# Swapping side chains on a nanobody against lactoylglutathione lyase

The surface this nanobody covers on *Pseudonocardia* lactoylglutathione lyase is a stretch of β-strands bordered by loops. Valine, phenylalanine and tyrosine side chains lie among several acidic ones, and one loop adds an arginine. All structures and outcomes here are computed, and none is measured in an experiment.

Target sequence: MDVGPPVIARISGAMLAVQDQDVMVGFFEKLGFCKTVDRALWPGARWVEVALPNAETSIVLTPARAYHREPDRLYTLTLSCHDLLATAETLRAAGIEVDGPTHEPSGSYIQVVDPEGRVLFVDDKADPAA

Starting nanobody: QVQLQESGGGLVQPGGSLRLSCAASGFTFSNYIMYWVRQAPEKGLEWVSTILSSGDTTYYKDSVKGRFTVSRDNAKNTLYLQMNSLKPEDAAQYYCATLGFGFGGREYRGQGTQVTVSS

Predicted complex (target, then binder):
């Protein structure tokens, strides 16, 4: 019995309204993302996406000023890495402000500060528990 | 159990100074990045300043750089905001805030303290 494809194929993107798209691209590149889309929409507005290699989902960096809104204050996503201490050391060496690792009943994580002051949680769940 | 309580607001003339405090309890304060946000009437929340868990690294909104200083005393579980050269546009309800991984990455804020700047 054939099962048809799911109605939704993938989560295509997560939006983040930013003050400076180029600064934020540089930040995500240090985290291992690549800029996958950069095209003009209208004067003063660009469509910019960053994604991890082979990822289904991108982060869409939207230009808050061109959209007449404030930059987002908070992330609505979290990231995962394989090793919190090694990741923290690598990001700090790249000039990124990192707090942690922190170990709490809710989980183990680091907190990465982006160039616009938002805090991004990174946990150690990249590897399956089993 | 998590509690944040701001104090130190008040009425000040343009150019004046205020020092806000935020007393924290119910969590391991020294593990948490803390920040200040503010809200003027009929406006959204606006980020003001961030301080990392050790207190050694700080960030500021461009419009307050050089005028505001965030600091913390981890032994007293207290966050501070020294506000100098206050302008009418700084008038707002000021909140200290934090993010907790166990809060689903959501913001926890205190009740706020009012800063009024009038000529």
């Amino acid at each position: 019995m054939d099962v048809g494809p799911p109605v939704i194929a993938r989560i295509s993107g997560a939006m983040l309204a930013v003050q400076d798209q180029d600064v934020m691209v540089g930040f995500f590149e240090k985290l291992g993302f690549c800029k996958t889309v950069d095209r003009a929409l209208w004067p003063g507005a660009r469509w910019v996406e960053v994604a991890l290699p082979n990822a289904e989902t991108s982060i869409v960096l939207t230009p808050a000023r061109a959209y007449h809104r404030e930059p987002d204050r908070l992330y609505t996503l979290t990231l995962s890495c394989h090793d919190l201490l090694a990741t923290a050391e690598t990001l700090r060496a790249a000039g990124i402000e990192v707090d942690g690792p922190t170990h709490e009943p809710s989980g183990s994580y680091i907190q990465v500060v982006d160039p616009e002051g938002r805090v991004l949680f990174v946990d150690d769940k990249a590897d399956p528990a089993a | 159990q998590v509690q944040l309580q701001e104090s130190g607001g008040g009425l000040v003339q343009p150019g004046g100074s205020l020092r806000l405090s935020c007393a924290a309890s119910g969590f391991t304060f020294s593990n948490y990045i803390m920040y200040w946000v503010r809200q003027a009437p009929e406006k959204g929340l606006e980020w003001v300043s961030t301080i990392l868990s050790s207190g050694d690294t700080t960030y500021y909104k461009d419009s307050v750089k050089g005028r505001f200083t965030v600091s913390r005393d981890n032994a007293k579980n207290t966050l501070y905001l020294q506000m100098n050269s206050l302008k009418p546009e700084d008038a707002a309800q000021y909140y200290c805030a934090t993010l907790g991984f166990g809060f689903g990455g959501r913001e926890y804020r205190g009740q706020g303290t009012q800063v009024t700047v009038s000529s």

Numbering runs sequentially along each chain rather than following an antibody scheme. The nanobody's binding loops are CDR1, CDR2 and CDR3. Each mutant is built from the best design so far and compared with it.

## S53I

S53 in the binder's CDR2 hydrogen-bonds to target D99 through both side chain and backbone. What does isoleucine do here?

Prediction: Binding is expected to be much weaker, and the swap is dropped. No reliable pose emerges. A likely cause is that isoleucine puts branched hydrocarbon beside a charged group that previously had a hydroxyl partner.

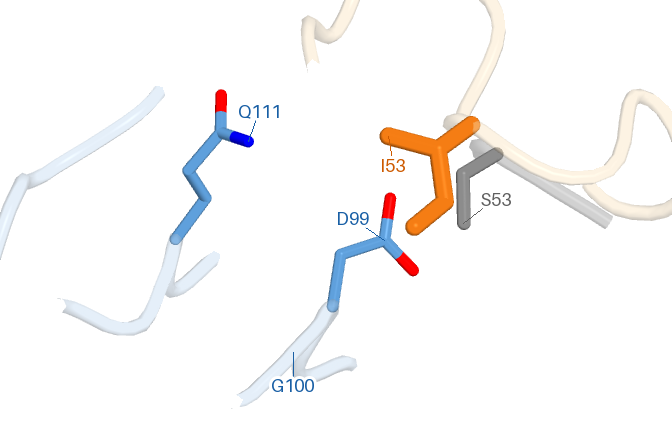
S53I near target D99 and Q111, with the old side chain gray, the new one orange and target residues blue. Throughout, dashed lines are the polar contacts of just the one model drawn; the text goes by what most predictions agree on, which may be fewer bonds.

## Y32S

In CDR1, binder Y32 lies against target E104 and hydrogen-bonds to it. How does the much smaller serine compare?

Prediction: Y32S is expected to enhance affinity and is carried forward. S32 makes no lasting contact with the target, so the contacts do not explain the gain.

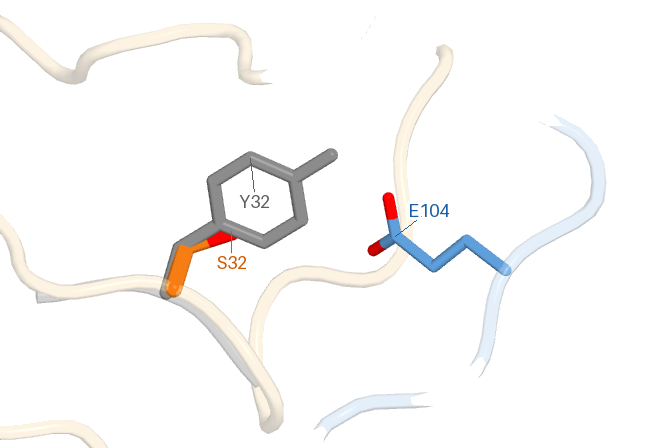
Y32S beside target E104.

## S53A and L99P

Binder S53 bonds to target D99, while L99 in CDR3 rests on target V119 and F121. What if they become alanine and proline?

Prediction: The mutant comes out far behind in silico and is discarded. Its placement is uncertain. Alanine lacks the hydroxyl and proline may distort CDR3, so either could be responsible.

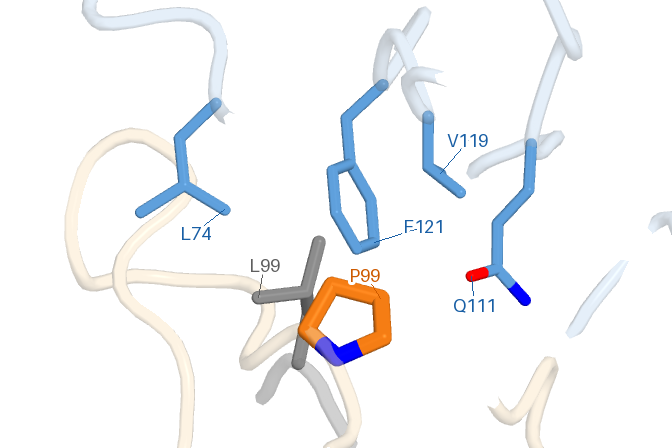
L99P among target L74, V119 and F121.

## I33N

I33 in the binder's CDR1 nestles against target D99, Q111 and V119. How does asparagine, similar in size but polar, fare?

Prediction: This swap is predicted to destabilize the complex greatly, and I33 stays. The mutant has no dependable pose, which suggests that nonpolar packing here helps seat the binder.

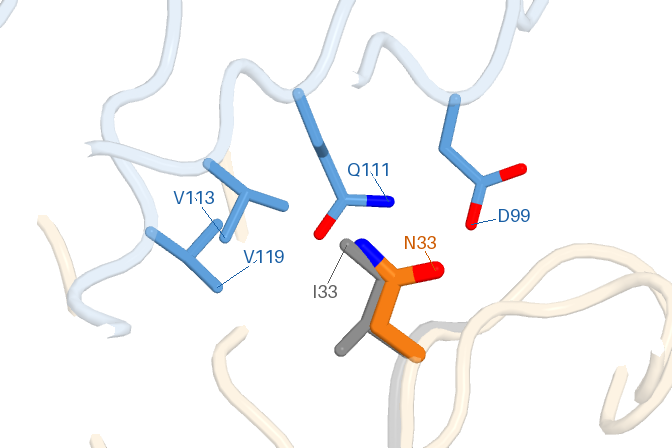
I33N laid onto the earlier design's pose, near target D99, Q111 and V119.

## I33N and T50Y

Binder I33 touches target D99, Q111 and V119, whereas T50 in CDR2 has no consistent partner. What happens with asparagine at 33 and a large tyrosine at 50?

Prediction: Computed binding is far weaker, and neither swap is kept. Again the pose is unresolved. I33N does this alone, so we learn only that T50Y does not rescue it.

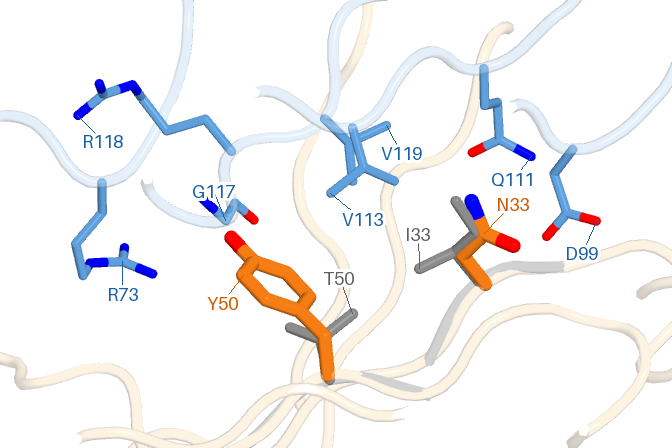
I33N and T50Y laid onto the earlier design's pose, near target D99, G117 and V119.

## I33T and F101Y

Binder F101 in CDR3 lies across target S106, G107, Y109, F121 and D123. What if it becomes tyrosine while I33, against target D99, Q111 and V119, becomes threonine?

Prediction: The pair underperforms in silico and is set aside. Y101 keeps the ring's contacts and adds a hydrogen bond to target D123. T33 bonds to target D99 and still touches V119, but loses Q111. Reduced packing at 33 may outweigh the new bonds.

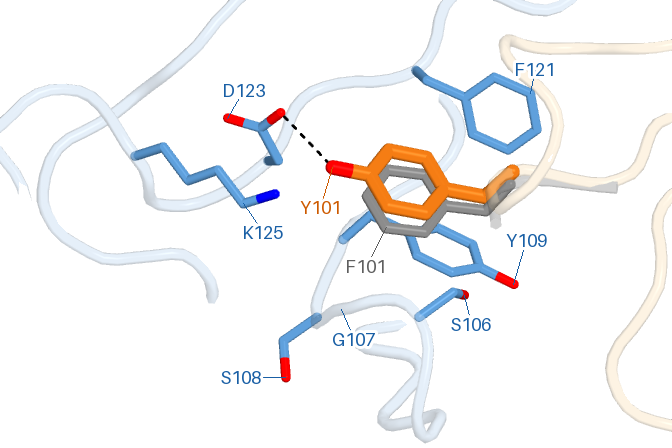
F101Y beside target Y109, F121 and D123.

## Y35W and F101L

Binder Y35 in CDR1 only grazes target R73 and L74, while F101 covers the patch around target Y109 and F121. How do tryptophan at 35 and leucine at 101 perform?

Prediction: Together they are expected to reduce affinity, so both are dropped. W35 settles against target L74, but L101 merely brushes E104 and S106. Losing the ring's broad contact probably costs more than tryptophan adds.

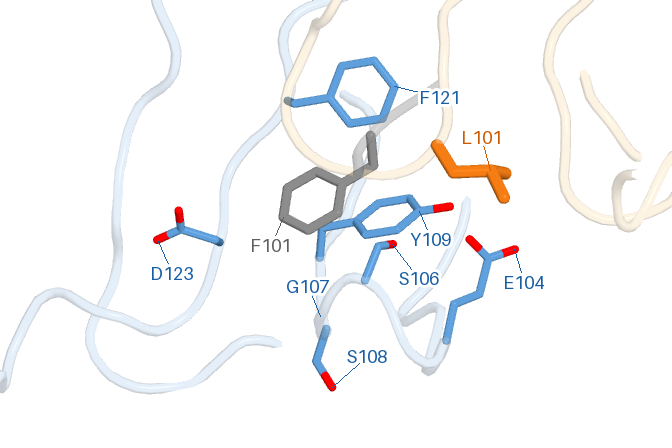
F101L near target S106, Y109 and F121.

## L52S and F101Y

Binder L52 in CDR2 skims target E97, D99 and V113, and F101 reaches across to target D123. What comes of serine at 52 with tyrosine at 101?

Prediction: Modelled binding is stronger, making this the best design so far. S52 sits against target E97, Y101 adds its bond to D123, and binder framework residues V37 and W47 gain contact with target R73. Tyrosine plausibly suits a patch that offers both rings and a carboxylate, though neither swap is tested alone.

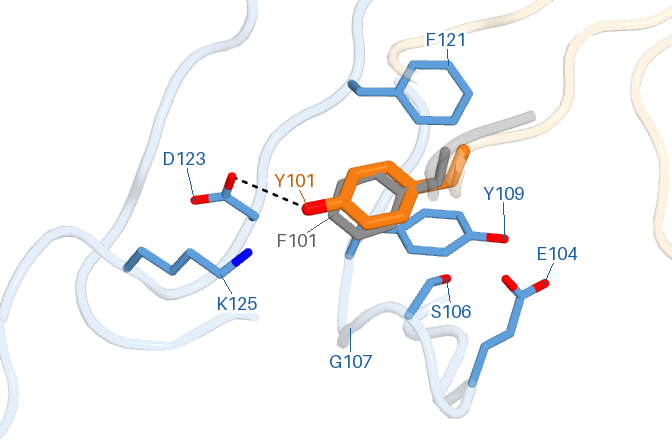
F101Y with target S106, Y109, F121 and D123.

## N31P and Y101W

Binder N31 in CDR1 lightly touches target D99 and Q111, while Y101 covers the aromatic patch and bonds to target D123. What do proline and tryptophan, respectively, change?

Prediction: The mutant falls far behind in the calculation and is not kept. P31 grazes target D99. W101 meets target T78, Y109 and F121 but loses S106, G107 and D123. The larger ring may fit poorly, or proline may strain CDR1.

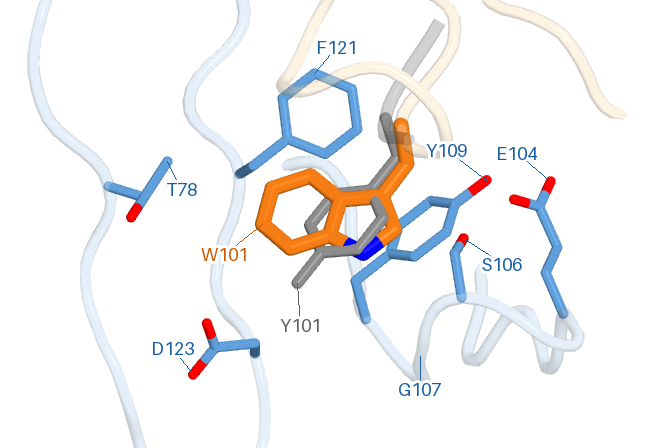
Y101W among target T78, Y109, F121 and D123.

## L99M and G100I

Binder L99 presses on target L74, V119 and F121, and its neighbour G100 just reaches F121. What if they become methionine and isoleucine?

Prediction: Affinity is expected to drop, so the best design so far stands. M99 loses target V119, I100 gains no packing, and contacts shift in the other binding loops. Leucine may match this hydrophobic spot better, though bulk at 100 could also matter.

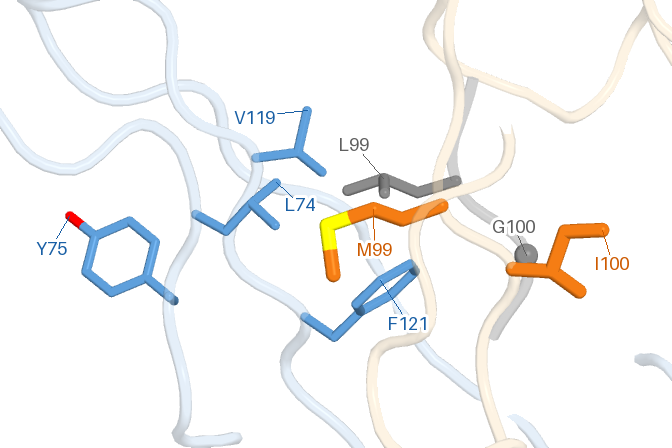
L99M and G100I near target L74, V119 and F121.

## S53G and T57E

In CDR2, binder S53 and T57 hydrogen-bond to target D99 and E97, respectively. How do glycine at 53 and glutamate at 57 compare?

Prediction: These swaps are predicted to destabilize the complex and are left behind. G53 bonds to D99 through its backbone, while E57 lies against the similarly charged E97. Repulsion and the missing hydroxyls are both plausible costs.

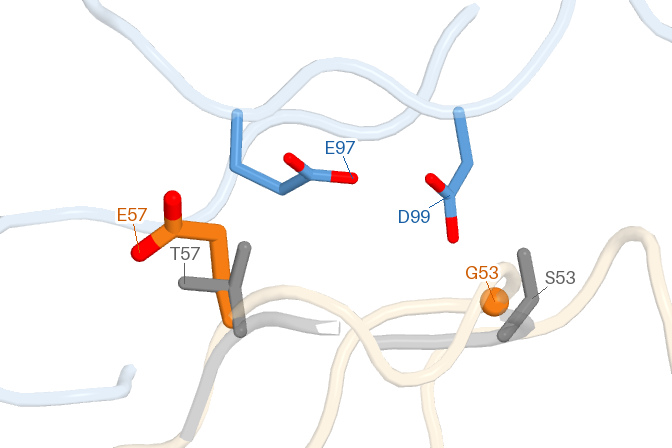
T57E and S53G beside target E97 and D99.

## S53A and L99P on the updated design

Binder S53 bonds to target D99, and L99 now touches target L74, V119 and F121. How do alanine and proline fare with S52 and Y101 present?

Prediction: The mutant underperforms badly in silico and is discarded. This time a pose is available: A53 has only a backbone bond to D99, and P99 loses L74. Either loss may contribute.

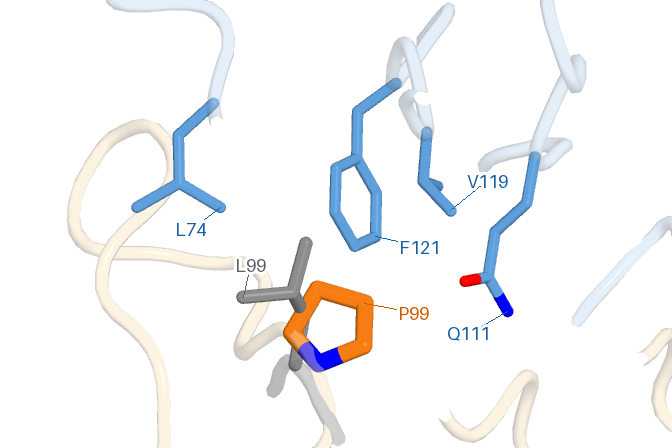
L99P near target L74, Q111, V119 and F121.

## G100S and G102S

The glycines flanking binder Y101 make only glancing contact, G100 with target F121 and G102 with target S106. What happens when both become serine?

Prediction: This mutant comes out ahead in the calculation, and both swaps are carried forward. S102 hydrogen-bonds to target E104 and S106, while S100 still only brushes F121. The new bonds are a likely reason, but either serine might also steady the loop.

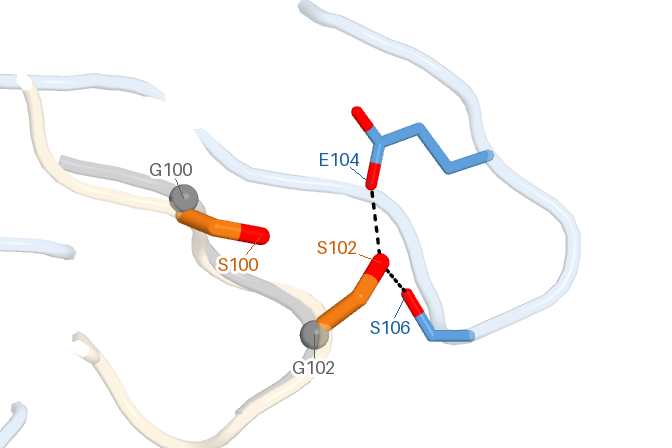
G102S and G100S with target E104 and S106.

## T57H and Y101F

Binder T57 touches and bonds to target E97, as Y101 does with target D123. What is the effect of histidine at 57 and phenylalanine at 101?

Prediction: Computed binding is weaker, and neither swap stays. H57 preserves the E97 contacts and F101 keeps the ring's packing, but the D123 bond disappears. This points to the tyrosine hydroxyl without isolating it.

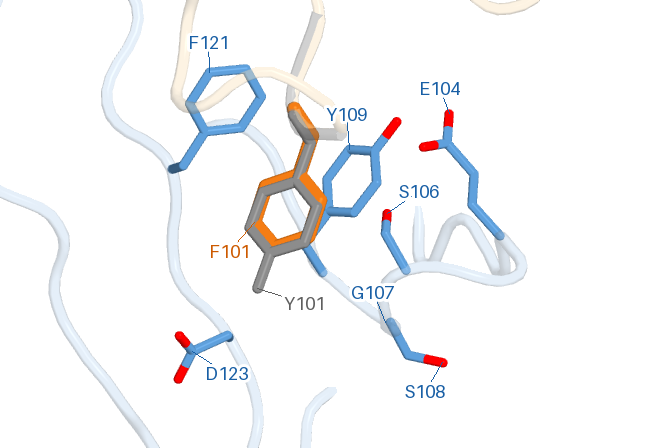
Y101F beside target Y109, F121 and D123.

## I33N and Y101N

Binder I33 rests on target D99, Q111 and V119, and Y101 on target G107, Y109, F121 and D123. What if both become asparagine?

Prediction: The pair is expected to reduce affinity sharply and is rejected. No trustworthy pose results, as with the earlier I33N mutants. Nonpolar packing is probably lost at both sites.

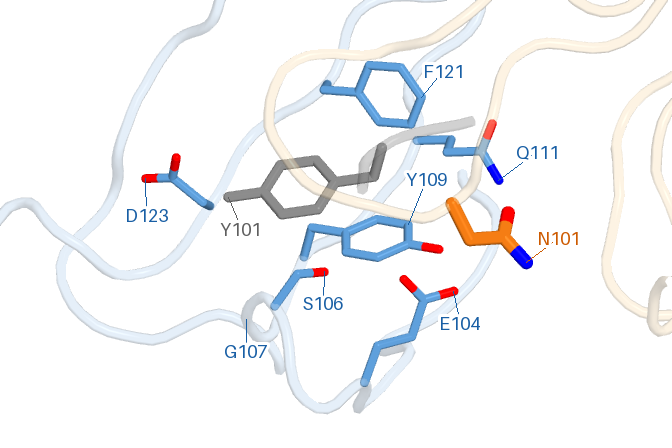
Y101N laid onto the earlier design's pose, near target Y109, F121 and D123.

## T50I and Y101F

Binder T50 now sits against target G117 and hydrogen-bonds to its backbone, while Y101 bonds to target D123. How do isoleucine and phenylalanine serve in their places?

Prediction: Modelled binding is much weaker, so T50 and Y101 remain. Both new residues pack, but neither hydrogen bond survives, and framework contacts from V37 to target R73 and W47 to target E116 vanish. The larger setback than with T57H and Y101F hints that the T50 hydroxyl matters.

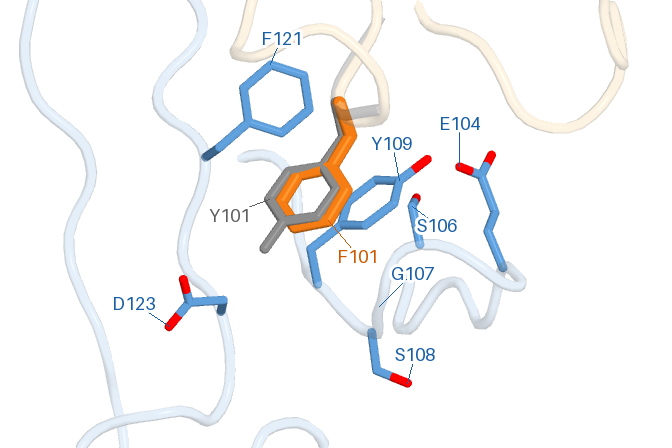
Y101F with target G107, Y109, F121 and D123.

## E107D

E107 in the binder's CDR3 forms a salt bridge with target R73. What does aspartate, with the same charge on a shorter side chain, do?

Prediction: The swap is predicted to destabilize the complex substantially, and E107 stays. D107 still forms the bridge, so the contacts leave this unexplained. Its shorter reach might impose a less favorable geometry.

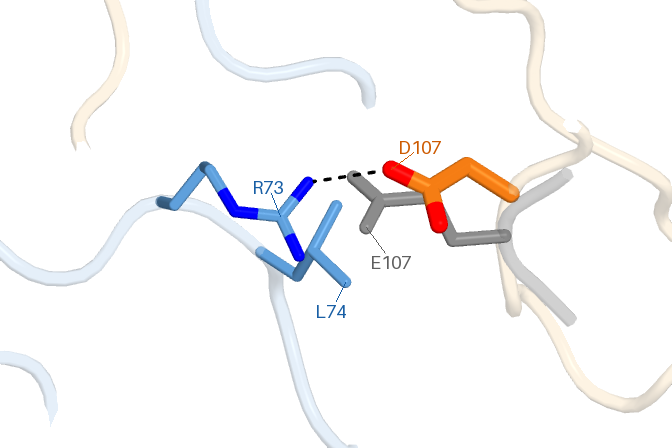
E107D near target R73 and L74.

## S53R and S102L

Binder S53 bonds to target D99, and S102 to target E104 and S106. What follows from arginine at 53 and leucine at 102?

Prediction: The mutant trails far behind in silico and is dropped. R53 forms a salt bridge with D99, but L102 only grazes the serine's former partners. Those lost bonds, or crowding at 53, may outweigh the charge pairing.

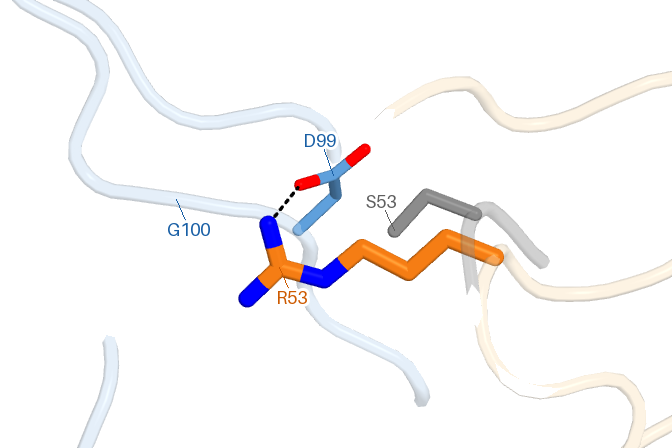
S53R beside target D99 and G100.

## The final design

The best design overall carries Y32S, L52S, G100S, F101Y and G102S. Its interface is modelled with confidence, and its predicted binding is far stronger than the starting nanobody's.

Final sequence: QVQLQESGGGLVQPGGSLRLSCAASGFTFSNSIMYWVRQAPEKGLEWVSTISSSGDTTYYKDSVKGRFTVSRDNAKNTLYLQMNSLKPEDAAQYYCATLSYSFGGREYRGQGTQVTVSS

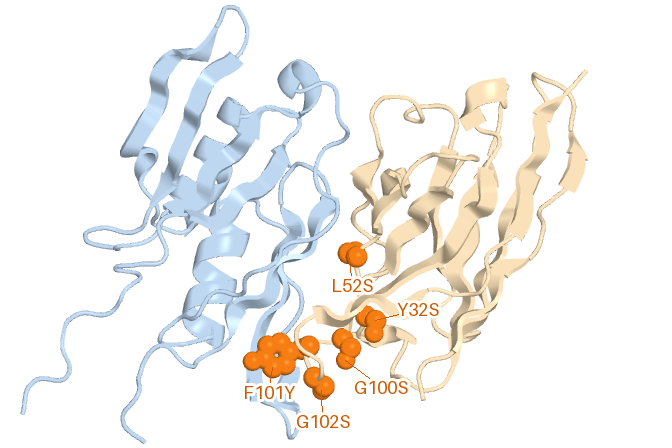
The final complex, with the target pale blue, the binder pale orange and side chains that differ from the start as orange spheres.

## What this target wants from a binder

The predictions favor a nonpolar core, with binder I33 against target Q111 and V119, and L99 against target L74, V119 and F121. At binder position 101 they favor tyrosine, whose ring meets target Y109 and F121 while its hydroxyl can reach D123.

Around that core, they favor small hydroxyl-bearing binder residues: T50 for the backbone of target G117, S53 for D99, T57 for E97, and S102 for E104 and S106. Serine is also preferred to tyrosine at 32. Target R73 is met by framework V37, L45 and W47, and by an acid at 107, where glutamate is preferred.

The clearest things to avoid, each tested alone, are asparagine at 33, isoleucine at 53 and aspartate at 107. Paired swaps argue more tentatively against proline at 99, an acid at 57, nonpolar replacements at 50 or 102, and removing or enlarging the ring at 101.